The target is a bacterial transcriptional regulator of the BadM/Rrf2 family.

Target sequence: MQLTRFTDVSLRVLMHLARLAPHEQATTQDIAARYNVPYNHLNKAVHHLSKAGWITSSRGRGGGIRLAVAPGELRIGEVVRSTEPPGDVVDCFSQTCPLRFACALKCALDEAHRAFYARLDEYTLADVAGNPGQALLELA

Starting binder, an 85-residue minibinder: GHRERLYQRDKRLRDAKKRQLAAVDAILNKMQPEGDARAEAAGISFHDWLTRNGKVEARMDRLWDKAFRLEDEIARLEREMAALQ

Modelled complex:
């Protein structure tokens, strides 16, 4: 199972902003350069996160952005659910779905899908932004 | 040989998708300053302005989605090309 690039970019934005000092802002351009992400990909992520109410952006092109919520109040499952494509693991309403009449297998796959997000909901942005792996990367 | 032909096919496809991505980015890069100017005139951020302008937002969303899809396809082709070497 592989998350989309949009989800990855969106999580990188949030984790970066969570590490800023309380009055600090970042520009979209600076984050794009820091993480080697195309500006337009990052701008899509910023727009999505702003509409979700998780970040606030300032006036002007590439204007300053910051978290709009406390990192301890934003659950990773909420973010991933919003950035990943909607829908079931298996589209059984399509005429091409081989599982349309295999209820037990579809039910098991749906349960696993729900469990994936339930597990992510146990983590907040604060939990992952304070990752000890970040400290190790800084020592390298 | 067969591996070389597959590699060159993938390279042609990858290069074509890179050109498409550059064209999408060029459009977005033209739209951004126009939107920035209008947001500034309205006294709000670009993203707030975009939210209030649903036709522009829908067009930018389609272009953004295409850019993400093209980058994913390019990455896939580059992995296949690496495996053929």
């Amino acid at each position: 199972m592989q998350l989309t690039r949009f989800t990855d970019v969106s999580l990188r934005v949030l984790m970066h902003l969570a590490r800023l000092a309380p009055h600090e802002q970042a520009t979209t351009q600076d984050i794009a350069a820091r993480y080697n992400v195309p500006y337009n990909h990052l701008n899509k992520a910023v727009h999505h996160l702003s509409k979700a109410g998780w970040i606030t952006s300032s006036r002007g092109r590439g204007g300053g952005i910051r978290l709009a919520v406390a990192p301890g109040e934003l659950r990773i499952g909420e973010v991933v659910r919003s950035t990943e494509p909607p829908g079931d693991v298996v589209d059984c309403f399509s005429q091409t779905c081989p599982l349309r009449f295999a209820c037990a297998l579809k039910c098991a796959l749906d349960e696993a899908h729900r469990a994936f997000y339930a597990r992510l909901d146990e983590y907040t942005l604060a939990d992952v932004a304070g990752n000890p792996g970040q400290a190790l990367l800084e020592l390298a | 040989g067969h591996r070389e032909r597959l590699y060159q096919r993938d390279k042609r496809l990858r290069d074509a998708k890179k050109r498409q991505l550059a064209a999408v980015d060029a459009i977005l890069n033209k739209m951004q300053p126009e939107g920035d100017a209008r947001a500034e005139a309205a006294g709000i951020s670009f993203h707030d302005w975009l939210t209030r302008n649903g036709k522009v937002e829908a067009r930018m969303d389609r272009l953004w989605d295409k850019a993400f899809r093209l980058e994913d396809e390019i990455a896939r082709l580059e992995r296949e090309m690496a495996a053929l070497q």

The site spans the target's helical residues R5, F6 and Y39 to K51, along with strand residue S57 and the loop after it. The binder meets it with three helices and a loop. All structures here are models, so every effect on binding is a prediction rather than a measurement. Mutations always refer to the binder.

## Variant 1

Problem: L50 in helix 2 packs on target H47. E71 in helix 3 forms a salt bridge with target R5 and a hydrogen bond with target H41. Is L50F with E71H harmful or helpful?

Solution: Very harmful, the model suggests. F50 keeps its packing, but H71 gives up the salt bridge and target H41, while still hydrogen-bonding to R5. Either mutation could be responsible.

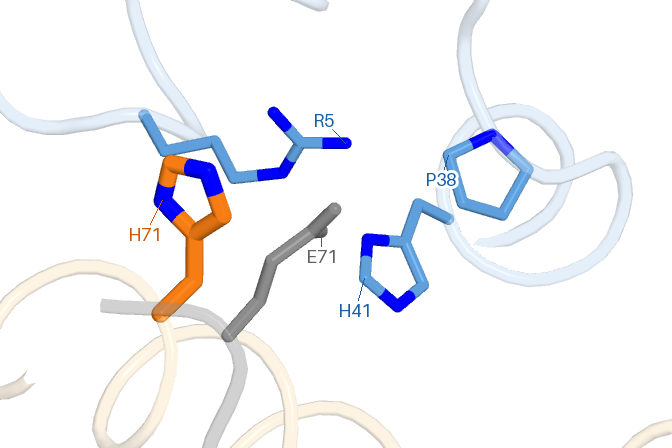
E71H beside target R5 and H41, with the old side chain gray, the new one orange and target residues blue. Each close-up shows one of several predicted models, with close polar atoms joined by dashes; a bond that most other predictions lack is treated as absent in the text.

## Variant 2

Problem: Loop residue S45 hydrogen-bonds to target S57. The binder's H47, in helix 2, hydrogen-bonds to target N43 and H47. What consequence do S45P and H47R have for binding?

Solution: Predicted binding becomes much weaker. P45 packs on target S57 to R59 without the hydrogen bond, and R47 loses target H47. Arginine may also sit poorly on this positively charged face.

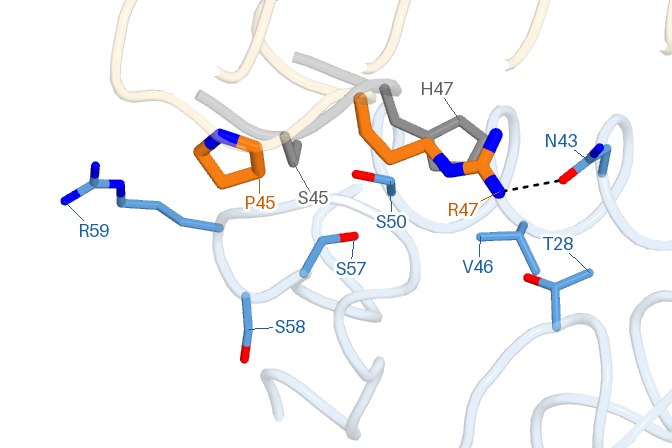
H47R and S45P near target N43, V46 and S57 to R59.

## Variant 3

Problem: In helix 3, E57 hydrogen-bonds to target H47 and pairs with target K51. W64 packs on target N40, N43, K44 and H47 and hydrogen-bonds to the N40 backbone. How do E57P and W64Y alter the interaction?

Solution: The modelled interaction is greatly diminished, and the pose shifts. P57 has no lasting contact, and Y64 loses target N40. Proline probably strains the helix, while tyrosine cannot reproduce the indole's geometry.

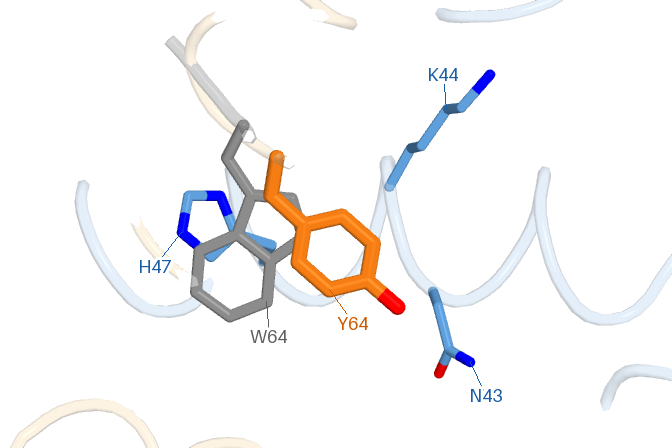
W64Y near target N43, K44 and H47, with the old binder laid onto the new pose.

## Variant 4

Problem: N29 in helix 1 hydrogen-bonds to target N40, and E57 engages target H47 and K51. Were the binder to carry N29M and E57L, how would it fare?

Solution: Likely far worse than the running best. M29 leaves the interface, and L57 merely packs on target H47. Greasy side chains apparently cannot replace these polar links.

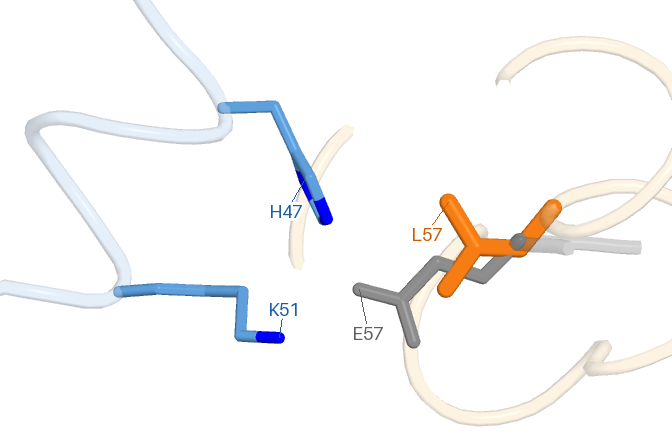
E57L beside target H47 and K51.

## Variant 5

Problem: S45 contacts target S57 and S58, while F68 in helix 3 packs among target R5, F6, H41 and K44. Is the S45Q, F68E variant a tighter or looser binder?

Solution: Much looser, by prediction. Q45 finds backbone hydrogen bonds at target S58 and G63. E68 forms a salt bridge with target K44 but abandons the ring's other partners, probably a poor trade.

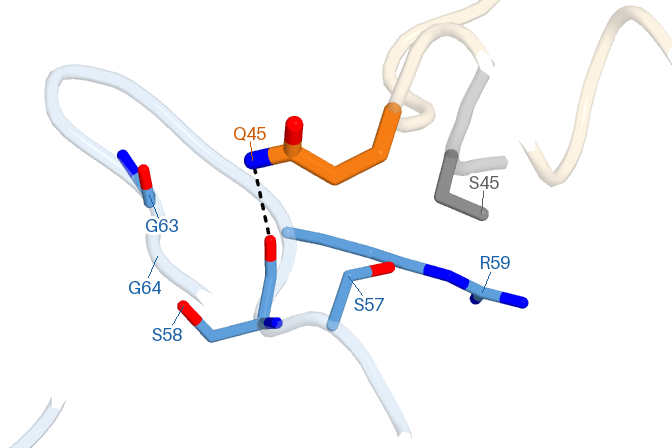
S45Q near target S57, S58 and G63.

## Variant 6

Problem: In helix 1, L28 packs on target N40 and E40 grazes target R59. Is L28V with E40W harmful or helpful?

Solution: Harmful, according to the model. W40 packs on target R59 and gains a backbone hydrogen bond, but V28 scarcely reaches target N40. Valine may be too short, and it suits helices less well.

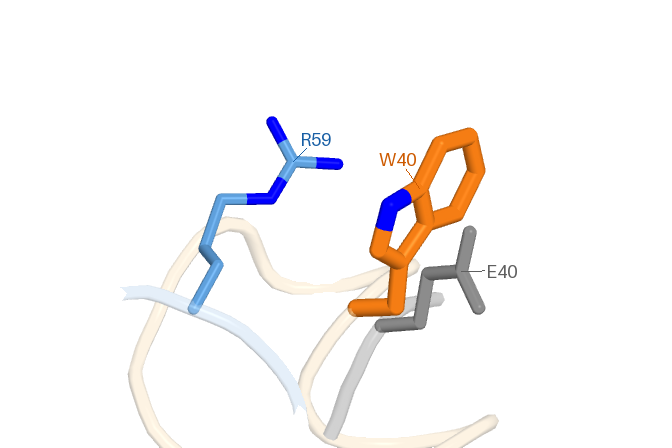
E40W beside target R59.

## Variant 7

Problem: With L28 still on target N40 and E40 at the fringe of target R59, what consequence do L28F and E40D have?

Solution: Essentially none; predicted binding is unchanged. F28 preserves the packing and D40 brushes target G60. Binder N29 loses its hydrogen bond, which suggests that link is dispensable. The starting design remains the running best.

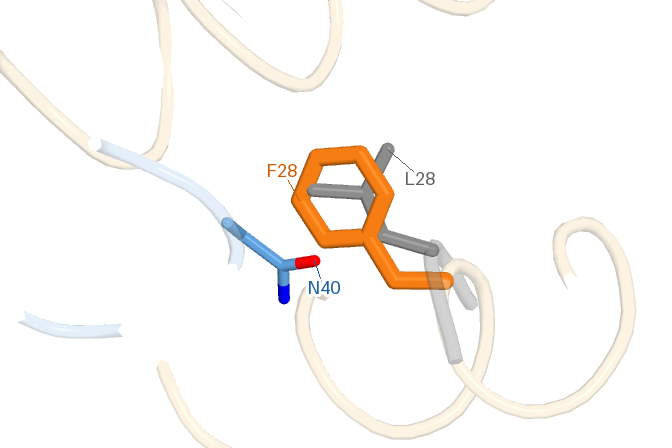
L28F beside target N40.

## Variant 8

Problem: Loop residue I44 brushes target R59, and binder H47 lies against target N43, V46 and H47. How do I44M and H47S alter the interaction?

Solution: The predicted interaction is enhanced, and both mutations enter the running best. M44 stays peripheral, while S47 keeps only target H47, by hydrogen bond and packing. Binder D25 switches from target N40 to H41, and Q32 packs on target Y39. The smaller serine may let the helices settle differently.

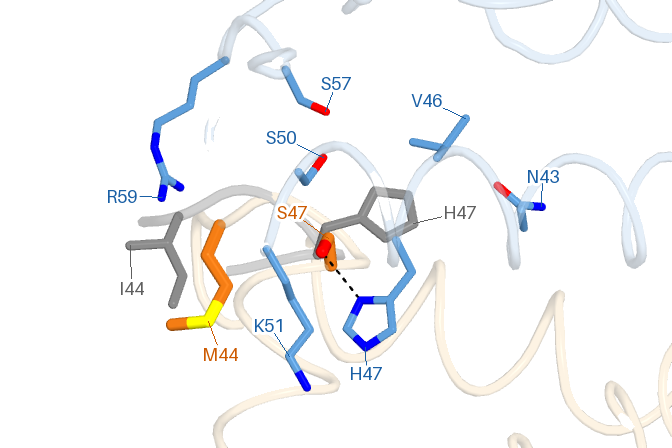
H47S and I44M near target N43, V46, H47 and R59.

## Variant 9

Problem: The backbone of loop residue G43 hydrogen-bonds to target R59, and E71 engages target R5 and H41. How would a binder carrying G43Q and E71F fare?

Solution: Likely on par with the running best. Q43 loses the backbone bond, and F71 only packs on target R5. Neither that bond nor the salt bridge seems essential.

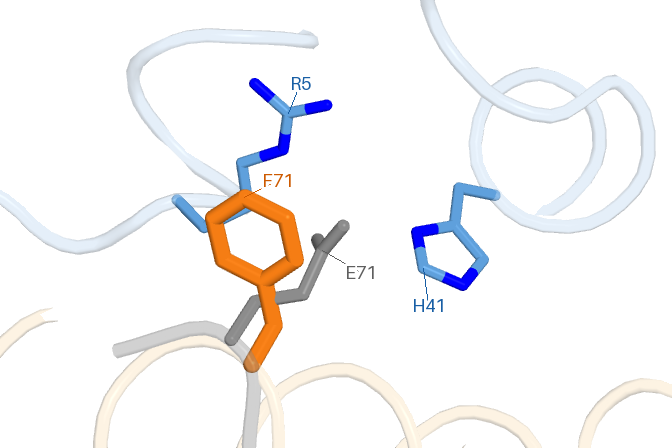
E71F beside target R5 and H41.

## Variant 10

Problem: A67 in helix 3 packs on target H41, which E71 contacts along with R5. Is the A67N, E71N variant tighter or looser?

Solution: Looser, as computed. Both asparagines hydrogen-bond to target H41, but N71 loses R5 and binder D25 leaves H41. The new bonds may not repay the cost of stripping water from these amides.

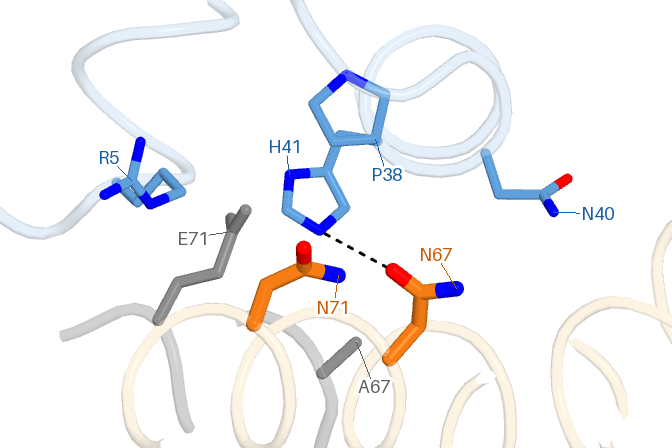
E71N and A67N near target R5, N40 and H41.

## Variant 11

Problem: E57 pairs with target K51, and E71 with target R5. Is E57V with E71R harmful or helpful?

Solution: Severely harmful in the prediction, which yields no reliable binding pose. New contacts cannot be read, but removing both acids and placing arginine near target R5 plausibly spoils the charge match.

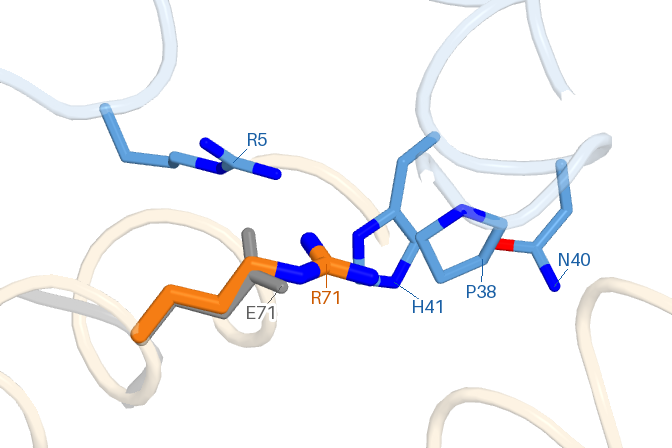
E71R near target R5 and H41, with the variant laid onto the earlier design's pose.

## Variant 12

Problem: M44 skims target R59, and E71 contacts target R5 and H41. What consequence do M44I and E71S have?

Solution: None to speak of in predicted binding. I44 remains marginal, and S71 hydrogen-bonds to target H41. Binder D72 takes up a salt bridge with target R5, perhaps compensating.

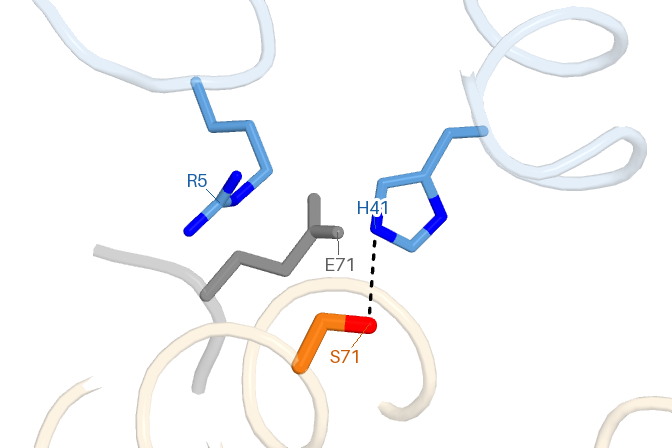
E71S beside target R5 and H41.

## Variant 13

Problem: Q32 in helix 1 packs on target Y39 and N43 and hydrogen-bonds to the latter. E57 engages target H47 and K51. How do Q32R and E57Q alter the interaction?

Solution: The computed interaction is diminished. Both new residues keep their hydrogen bonds, but R32 loses the packing and Q57 the salt bridge. Both mutations also make the binder more positive, probably unwelcome here.

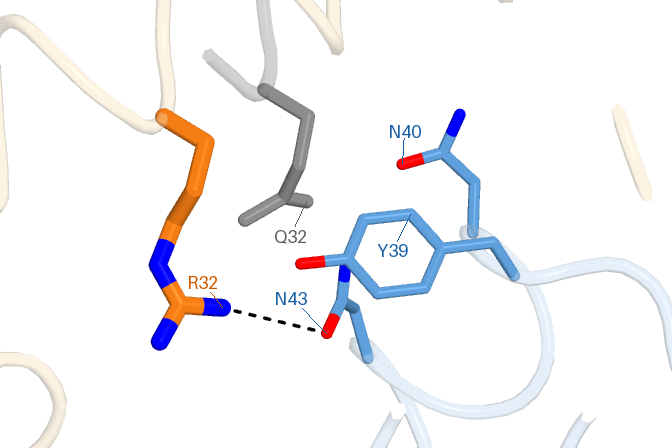
Q32R near target Y39, N40 and N43.

## Variant 14

Problem: M44 lies at the edge of target R59, and D48 in helix 2 has no regular partner on the target. How would the binder fare with M44I and D48E?

Solution: Likely level with the running best. Neither position gains a contact. Isoleucine has again returned without evident cost, so H47S probably drove the gain in variant 8.

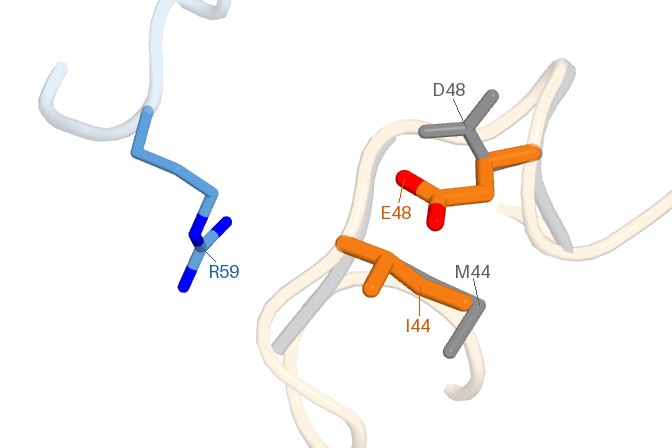
M44I and D48E, with target R59.

## Variant 15

Problem: G43 bonds to target R59 through its backbone, and L50 packs on target H47. Is the G43P, L50Q variant tighter or looser?

Solution: Far looser by prediction, with no trustworthy pose to inspect. Since glutamine was tolerated at position 43, proline's rigidity may be the trouble. Losing the leucine's hydrophobic packing could also explain it.

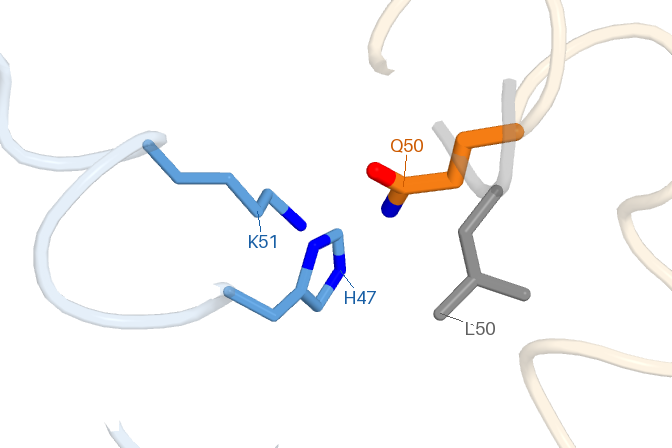
L50Q near target H47 and K51, with the variant laid onto the earlier design's pose.

## Variant 16

Problem: In helix 3, A67 packs on target H41 and R79 on target Q2. Is A67G with R79K harmful or helpful?

Solution: Harmful, the model indicates. G67 hardly meets target H41, and K79 has no persistent contact. Besides the lost packing, glycine may loosen the helix.

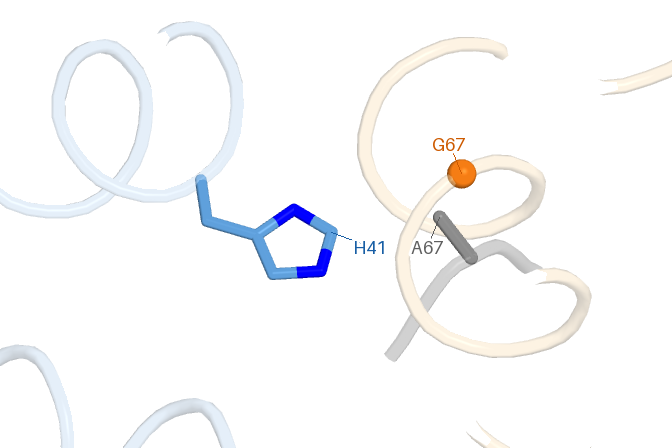
A67G beside target H41.

## Variant 17

Problem: N29 hydrogen-bonds to target N40, and E71 contacts target R5 and H41. What consequence do N29H and E71P have?

Solution: Modelled binding becomes much weaker. H29 just grazes target R61, and P71 loses hold of the target. Proline lacks the backbone NH a helix needs, so it may distort the turn carrying F68.

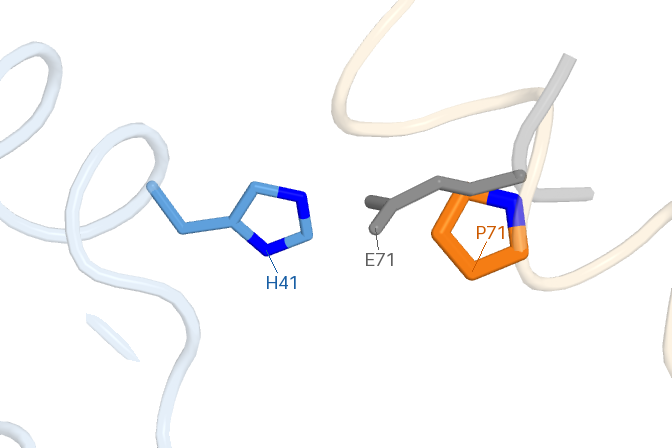
E71P near target H41, with the old binder laid onto the new pose.

## Variant 18

Problem: F68 nestles among target R5, F6, V9, H41 and K44, and R79 rests on target Q2. How do F68M and R79M alter the interaction?

Solution: The predicted interaction is sharply diminished. M68 picks up target N40 but loses R5 and V9, and M79 disengages. Together with variant 5, this suggests the pocket prefers an aromatic ring, though neither variant isolates that effect.

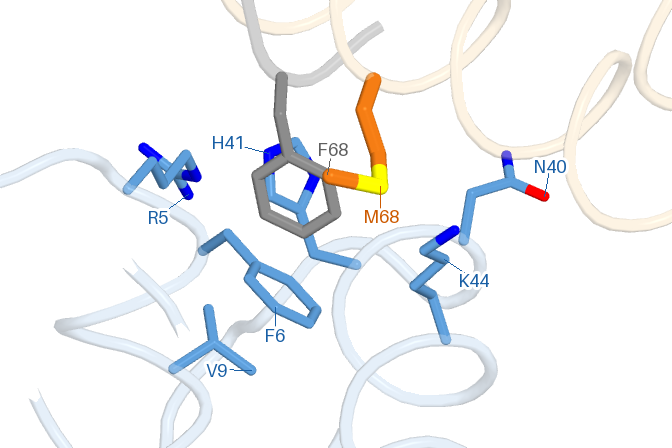
F68M among target R5, F6, V9, N40, H41 and K44.

## Variant 19

Problem: M44 brushes target R59, while E71 makes both packing and polar contacts with target R5 and H41. How would the binder fare with M44Q and E71L?

Solution: Likely better, and this variant becomes the running best. Q44 stays at the fringe. L71 drops the polar bonds yet packs on both target residues, whereas F71 held only R5. Leucine may cover the arginine's aliphatic stem and the histidine ring at little desolvation cost, though its share of the gain is not isolated.

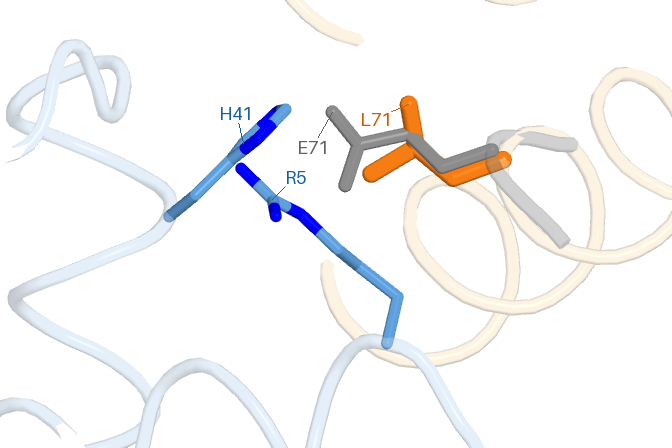
E71L beside target R5 and H41.

## What the target wants

Variant 19 is the best overall. It differs from the start by I44Q, H47S and E71L and is predicted to bind far better, with a confidently modelled interface.

Final sequence: GHRERLYQRDKRLRDAKKRQLAAVDAILNKMQPEGDARAEAAGQSFSDWLTRNGKVEARMDRLWDKAFRLLDEIARLEREMAALQ

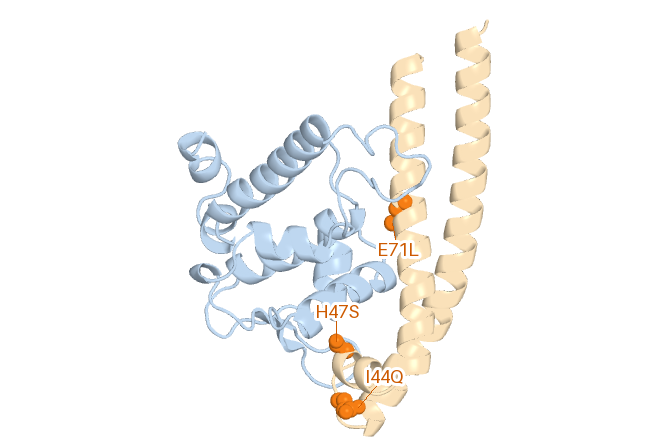
The final complex, with the target pale blue, the binder pale orange and side chains that differ from the start as orange spheres.

Because mutations came in pairs, the preferences at single positions are inferences. On helix 3, the predictions favor aromatic F68 among target R5, F6, H41 and K44, with W64 across target N43, K44 and H47. They favor an acid at position 57 for target K51, as every variant replacing it fares worse, and alanine at 67. Leucine at 71 appears in the best design, though serine and phenylalanine are tolerated. Binder D65, never varied, pairs with target K44.

Around target H47, the predictions favor a small polar serine at binder position 47 and leucine at 50, with S45 nearby on target S57. On helix 1, they favor leucine or phenylalanine at 28 against target N40, and glutamine at 32 for target Y39 and N43. Binder positions 44 and 48 seem permissive.

The predictions argue against proline in the contacting helices or loop, glycine at 67, added positive charge facing this basic surface, and giving up broad aromatic packing for a salt bridge.